Engineer: The target is large ribosomal subunit protein uL23: MEARDILRKPIVTEKTMALLEDNKYSFLVDIKANKSEIKKAVEQIFKVKVEKVNTLIVKGKPKRVRNSVGRTSDVKKAIVKLREGDKIELFEGI
The starting nanobody, numbered sequentially along its chain, is: EVQLVESGGGVVQPGGSLRLSCVASRITVRDSIMAWYRQTPGNQRDWLATIWFGGFTMYADSVKGRFTVSRDNAKNTVYLQMNSLRPEDTALYYCRDIVNDYWGQGTLVTVSS

The two are predicted to dock like this:
């Protein structure tokens, strides 16, 4: 599984932006990706060293599709802590 | 060596629209994270918009709803569509490859009546 297929997008909320103070970066990742694969993907794409990866699965939610109810897909979120001195500049200048 | 060449800047009246282009060489824009910034004299560069590998886009609050970032992978080009332009949008606009940390030379946008 290629690194770009693992890291789907950054997660940007007030909570995740606060984690940047602890050098922790949050991503939506492929649900099949394990912590080792996520670590390697972040290191390869951003040329940083990862100290720790935490993951969690968030269940899909009900949604309306025309006159019926479906569900959104389950998603995996990853919180990635970088080695001291390394940074990912996703939102530089905000 | 990577080159990012911006174009499409110019003089436009308030309320007008412009489309900026950023043509990349020696990288594939589909495989990177591409962004637009702008700078006014005496200030640091302000982030405006980003387009992610899979097409996910993000915008600064100051331009959300007015600016749209997009790309054409066949032309290896990133665009910034700017609508409802205001005098405060007057700036030098830069394209950036965030993954490889390359900047273009900029294209000037002037919004003036």
């Amino acid at each position: 599984m290629e690194a770009r297929d693992i890291l789907r997008k950054p997660i940007v909320t007030e909570k995740t932006m606060a984690l940047l103070e602890d050098n922790k970066y949050s991503f939506l990742v492929d649900i099949k990706a394990n912590k080792s694969e996520i670590k390697k993907a972040v290191e390869q794409i951003f040329k940083v060293k990862v100290e720790k990866v935490n993951t969690l699965i968030v269940k899909g939610k009900p949604k309306r599709v025309r006159n019926s109810v479906g569900r959104t897909s389950d998603v995996k979120k990853a919180i990635v802590k970088l080695r001291e001195g390394d940074k990912i500049e996703l939102f530089e200048g905000i | 060596e990577v080159q990012l060449v911006e174009s499409g800047g110019g003089v436009v009246q308030p309320g007008g629209s412009l489309r900026l282009s950023c043509v990349a060489s020696r990288i594939t824009v589909r495989d990177s994270i591409m962004a637009w910034y702008r700078q006014t004299p005496g200030n640091q560069r302000d982030w405006l918009a980003t387009i992610w590998f899979g097409g996910f886009t993000m915008y600064a609050d100051s331009v959300k709803g007015r600016f749209t970032v997009s790309r054409d992978n066949a032309k290896n080009t990133v665009y910034l569509q700017m609508n409802s332009l205001r005098p405060e949008d007057t700036a030098l606009y830069y394209c950036r490859d965030i993954v490889n940390d390359y900047w273009g030379q900029g294209t000037l946008v002037t919004v003036s009546s």

Analyst: Every structure and outcome here is computed, and none is measured in an assay.

Engineer: Predict the consequence of the binder mutations D31S and T50R for target engagement.

Analyst: Probably much weaker engagement, so the starting design remains the template. In it, CDR1's D31 rests against target R4, and CDR2's T50 grazes target L90. The variant has no reliable pose. A long, charged arginine may fit badly beside that leucine, but either mutation could be responsible.

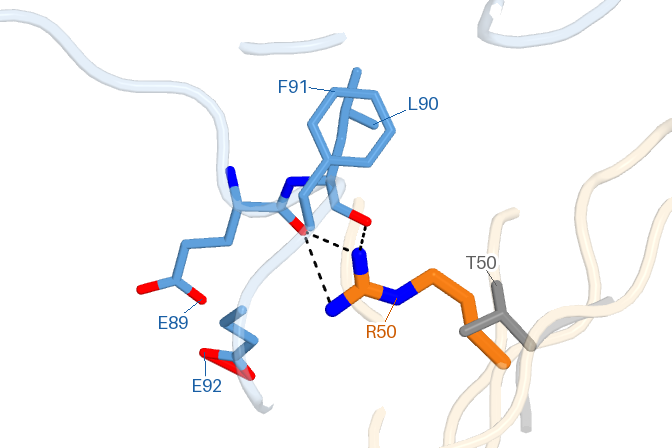
T50R beside target E89, L90, F91 and E92, with the old side chain gray, the new one orange and target residues blue. Dashes in these pictures mark polar contacts in a single prediction; only those that persist from model to model count as bonds in the text.

Engineer: Would the G54N variant be predicted to bind less well than the template?

Analyst: No; better binding is predicted, and it becomes the template. The CDR2 glycine makes no lasting contact, whereas asparagine hydrogen-bonds to the backbone of target R8. That bond plausibly outweighs a newly close approach between two negative charges, binder D101 and target E89.

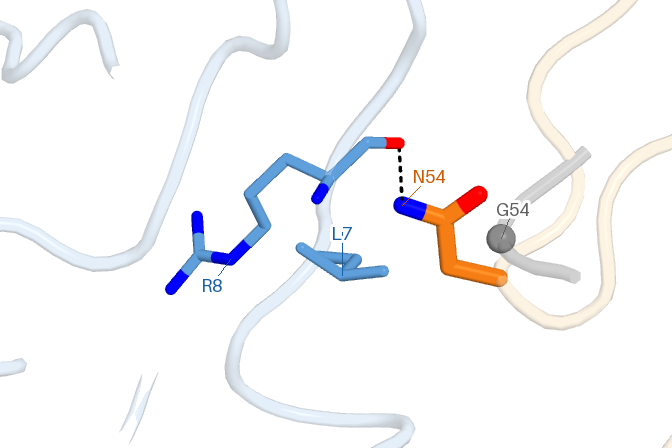
G54N beside target L7 and R8.

Engineer: Might F56Y with D101N be expected to bind more poorly?

Analyst: No; it is expected to bind better, and both carry forward. In CDR2, tyrosine preserves phenylalanine's packing against target K9 and P10. In CDR3, neutral N101 replaces the likely repulsion from target E89 with a hydrogen bond. Binder Y37 also gains a hydrogen bond to the backbone of target E92. Charge relief is a plausible explanation, though neither mutation is isolated.

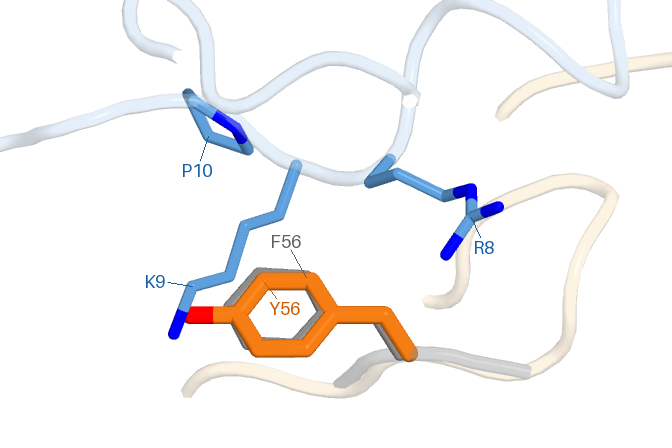
F56Y beside target R8, K9 and P10.

Engineer: Predict the consequence of Y56L for engagement.

Analyst: Probably much weaker engagement, so the template stands. Leucine still meets target K9 but loses P10. Binder Y37 also loses its backbone bond, while binder M58 picks up target I94. Aromatic rings often stack well on proline, which may be why a branched aliphatic side chain substitutes poorly.

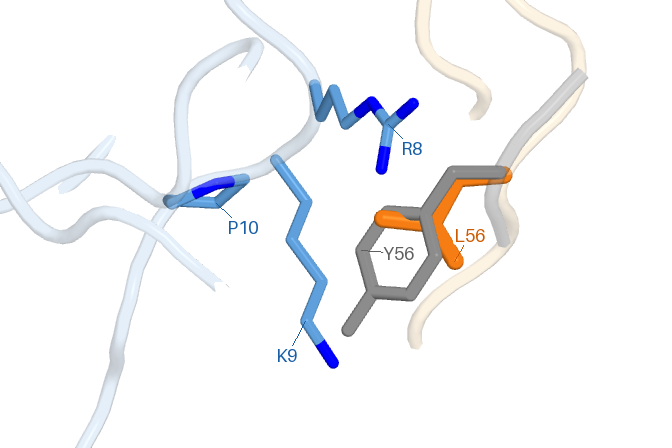
Y56L beside target R8, K9 and P10.

Engineer: Would F53G with N100Q be predicted to bind less well?

Analyst: Yes, far weaker binding is predicted, and neither is kept. Glycine removes the CDR2 ring that lies against target R4 and I45, while the longer glutamine in CDR3 loses N100's hydrogen bond to target K47. Both positions fall out of steady contact, so their shares of the loss are unclear.

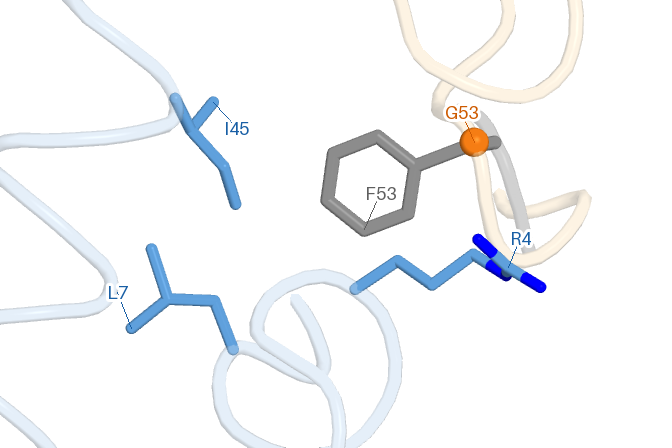
F53G beside target R4, L7 and I45.

Engineer: Might I33T with N54K be expected to bind more poorly?

Analyst: Yes, poorer binding is expected, so the template stays. CDR1's I33 sits against target F46, whereas the smaller threonine only brushes target L90. K54 trades the backbone bond to target R8 for a salt bridge with target D5. That bridge apparently fails to compensate, even with binder W52 gaining contact with target F46 and backbone bonds to L7 and R8.

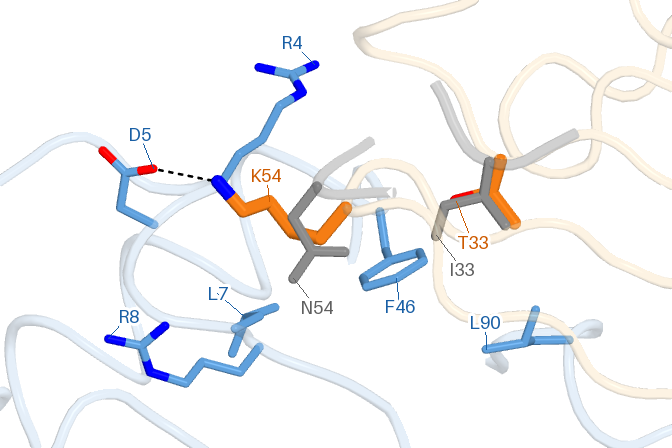
N54K and I33T among target R4, D5, L7, R8, F46 and L90.

Engineer: Predict what W52I with I98M does to engagement.

Analyst: It is expected to weaken greatly, and both are dropped. CDR2's W52 spreads across target L7, R8, K9, P10, F27 and L90, and CDR3's I98 also meets L90. The variant cannot be placed with confidence. Isoleucine is probably too small to cover what tryptophan's double ring does, although I98M may contribute.

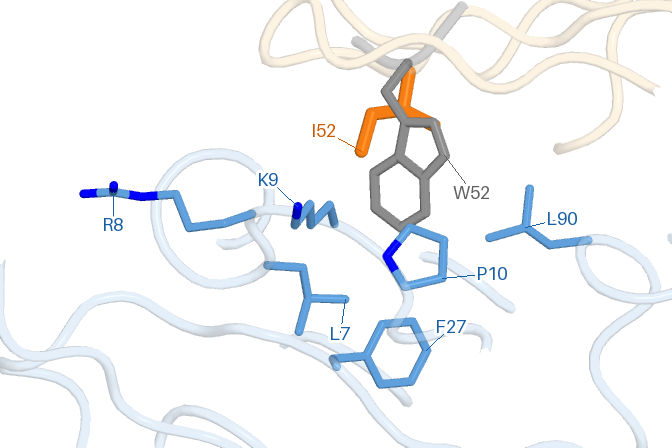
W52I among target L7, R8, K9, P10, F27 and L90.

Engineer: Would T50H with F53W be predicted to bind less well?

Analyst: No; better binding is predicted, and this becomes the template. W53 retains phenylalanine's contacts with target R4 and I45, adds L7, and hydrogen-bonds to the backbone of R4 and L7. H50 lightly touches target P10 and I94 as well as L90, and binder M58 moves from target P10 to V12. Tryptophan's larger surface and ring NH seem well suited here, but the gain belongs to the pair.

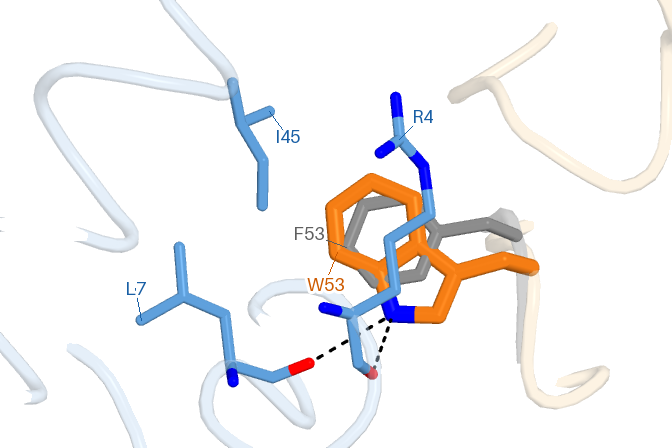
F53W beside target R4, L7 and I45.

Engineer: Might Y56N with R96K be expected to bind more poorly?

Analyst: Yes, much poorer binding is expected, and neither is adopted. N56 gives up packing against target K9 and P10 for a backbone bond to R8. In CDR3, R96 forms salt bridges with target E89 and E92, while lysine, lacking arginine's broad charged group, holds only E92. New contacts elsewhere, including a bond from binder H50 to the backbone of target L90, seem insufficient.

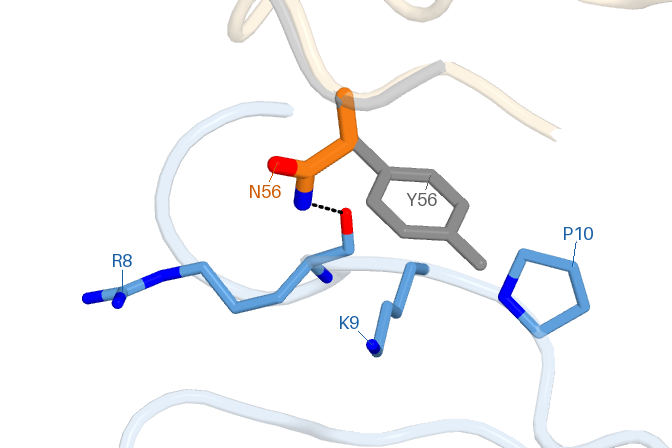
Y56N beside target R8, K9 and P10.

Engineer: Predict the consequence of N54F with Y56M.

Analyst: Probably far weaker engagement, leaving the template unchanged. F54 leans on target R8, but its ring cannot make asparagine's hydrogen bond, and binder W53 stops packing against target L7. M56 still meets target K9 and P10, so the contacts point toward position 54 without clearing the methionine.

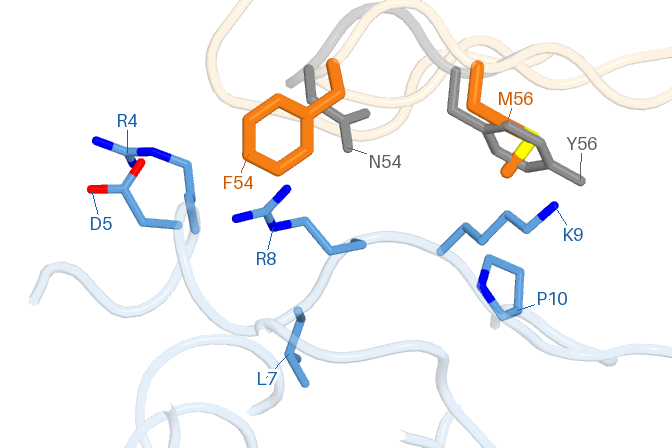
Y56M and N54F among target R4, D5, L7, R8, K9 and P10.

Engineer: Would N54A be predicted to bind less well?

Analyst: Yes, much weaker binding is predicted, so N54 stays. Alanine only grazes target R8, without the backbone bond, and binder W53 again loses its packing against target L7. This step isolates position 54, and suggests that the amide both anchors the loop and helps seat its neighbor.

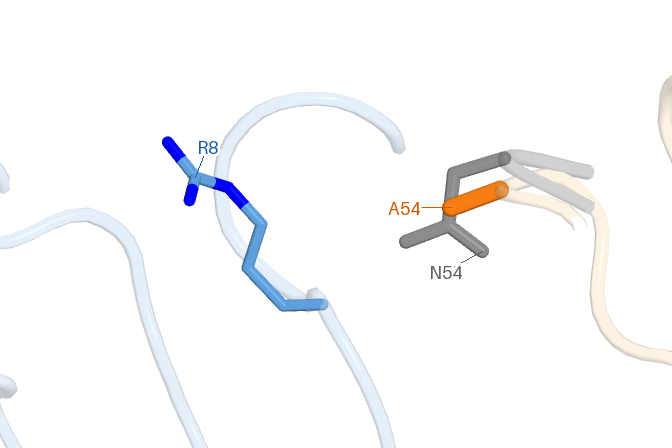
N54A beside target R8.

Engineer: Might Y56H with V99G be expected to bind more poorly?

Analyst: Yes, poorer binding is expected, and the template holds. Histidine's smaller ring keeps target K9 but loses P10. CDR3's V99 rests against target I45, whereas glycine merely skims I45, F46 and K47. Binder I33 also loses target L90. Reduced nonpolar packing at either mutated site could explain the decline.

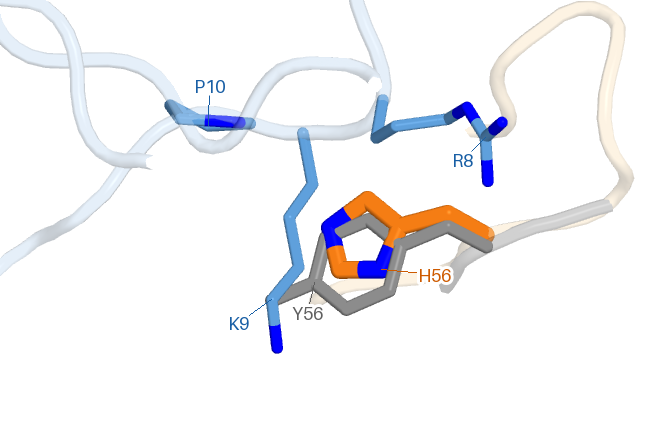
Y56H beside target R8, K9 and P10.

Engineer: Predict the effect of N54G with N101D on engagement.

Analyst: Probably much weaker engagement, so both asparagines remain. Glycine forfeits the backbone bond to target R8. N101 only lightly touches target E89 in this template, but aspartate puts a negative charge back beside it. The value of N101 may therefore lie more in neutrality than in a particular bond.

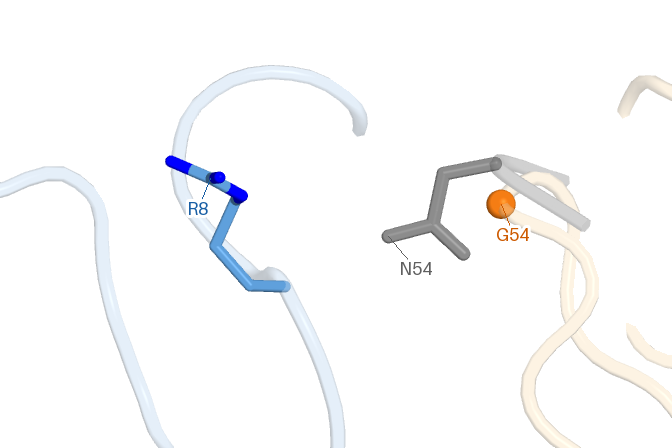
N54G beside target R8.

Engineer: Would I33M with I98F be predicted to bind less well?

Analyst: Yes, far weaker binding is predicted, and both are discarded. M33 keeps target F46 and L90, and F98 adds target F46 and E89 to its L90 contact, so local contacts don't explain it. Elsewhere, binder W53 loses its packing and bond to target L7, and framework W47 loses target G93. The bulkier pair may unsettle the surrounding fit.

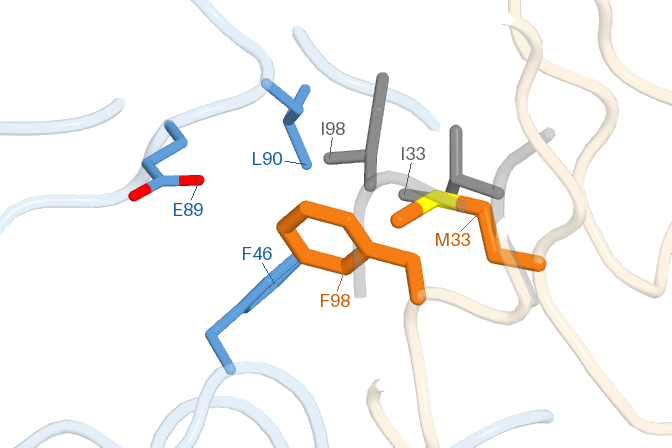
I98F and I33M beside target F46, E89 and L90.

Engineer: Might D31N be expected to bind more poorly?

Analyst: No; similar binding is expected, and the template keeps D31. Asparagine loses the packing against target R4 but retains the hydrogen bond to it. That bond comes from the binder's backbone, which may explain why this side-chain change matters little.

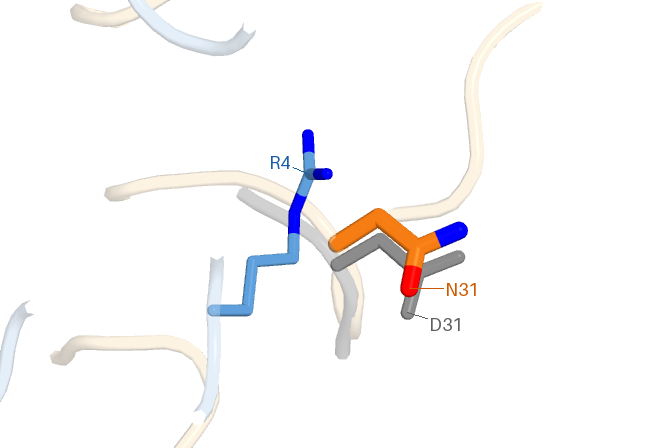
D31N beside target R4.

Engineer: Predict the consequence of I33L with Y56D.

Analyst: Probably much weaker engagement, so neither carries forward. L33 loses target F46 and only brushes L90. D56 forms a salt bridge with target K9 but leaves P10. The pose shifts, and binder W47 exchanges target G93 and I94 for F91. A complementary charge apparently cannot make up for the altered packing.

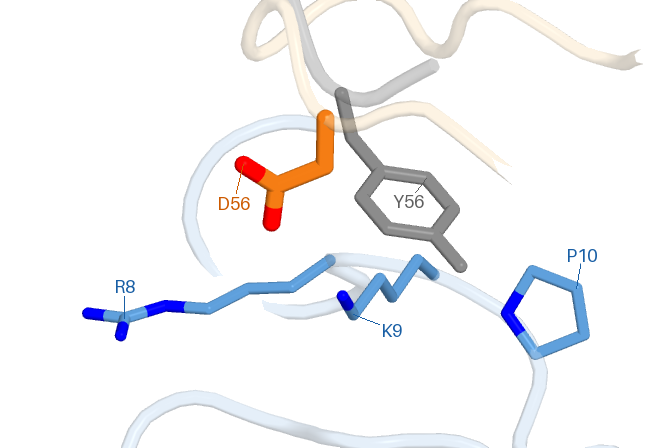
Y56D beside target R8, K9 and P10.

Engineer: Would I33K with V99I be predicted to bind less well?

Analyst: Yes, much weaker binding is predicted, and the template is retained. There, I33 contacts target F46 and L90, and V99 contacts target I45; the variant yields no trustworthy pose. Placing lysine's charge between two hydrophobic residues seems the likelier cause, though V99I is not assessed alone.

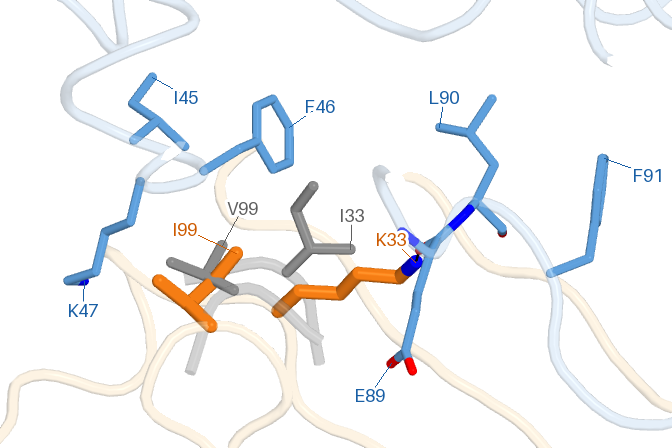
I33K and V99I among target I45, F46, K47, E89, L90 and F91.

Engineer: Which design is best overall?

Analyst: It carries T50H, F53W, G54N, F56Y and D101N, has a confidently modelled interface, and is predicted to bind far better than the start: EVQLVESGGGVVQPGGSLRLSCVASRITVRDSIMAWYRQTPGNQRDWLAHIWWNGYTMYADSVKGRFTVSRDNAKNTVYLQMNSLRPEDTALYYCRDIVNNYWGQGTLVTVSS

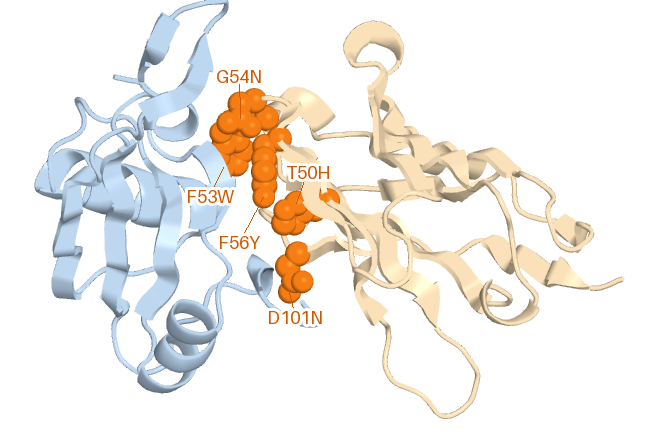
The whole final complex, with the target pale blue, the binder pale orange and side chains that differ from the start as orange spheres.

Engineer: What does this target want from a binder?

Analyst: The predictions favor an aromatic CDR2 that also hydrogen-bonds to the target's backbone. Binder W52 covers target L7 through P10, F27 and L90, while binder W53 meets target R4, L7 and I45. Position 54 favors asparagine for the backbone of target R8, and position 56 a ring such as tyrosine spanning target K9 and P10. Those last two preferences have support from single mutations.

Around that core, paired mutations suggest keeping binder I33, I98 and V99 as branched hydrophobic residues against target I45, F46 and L90. They also favor arginine at binder position 96 to bridge target E89 and E92, and a neutral residue at 101. Binder position 31 tolerates asparagine.

The predictions disfavor shrinking the CDR2 rings, replacing N54, or placing an acid beside target E89. Less certainly, they argue against long, charged side chains at binder positions 33 and 50, and against extra bulk at 33 and 98.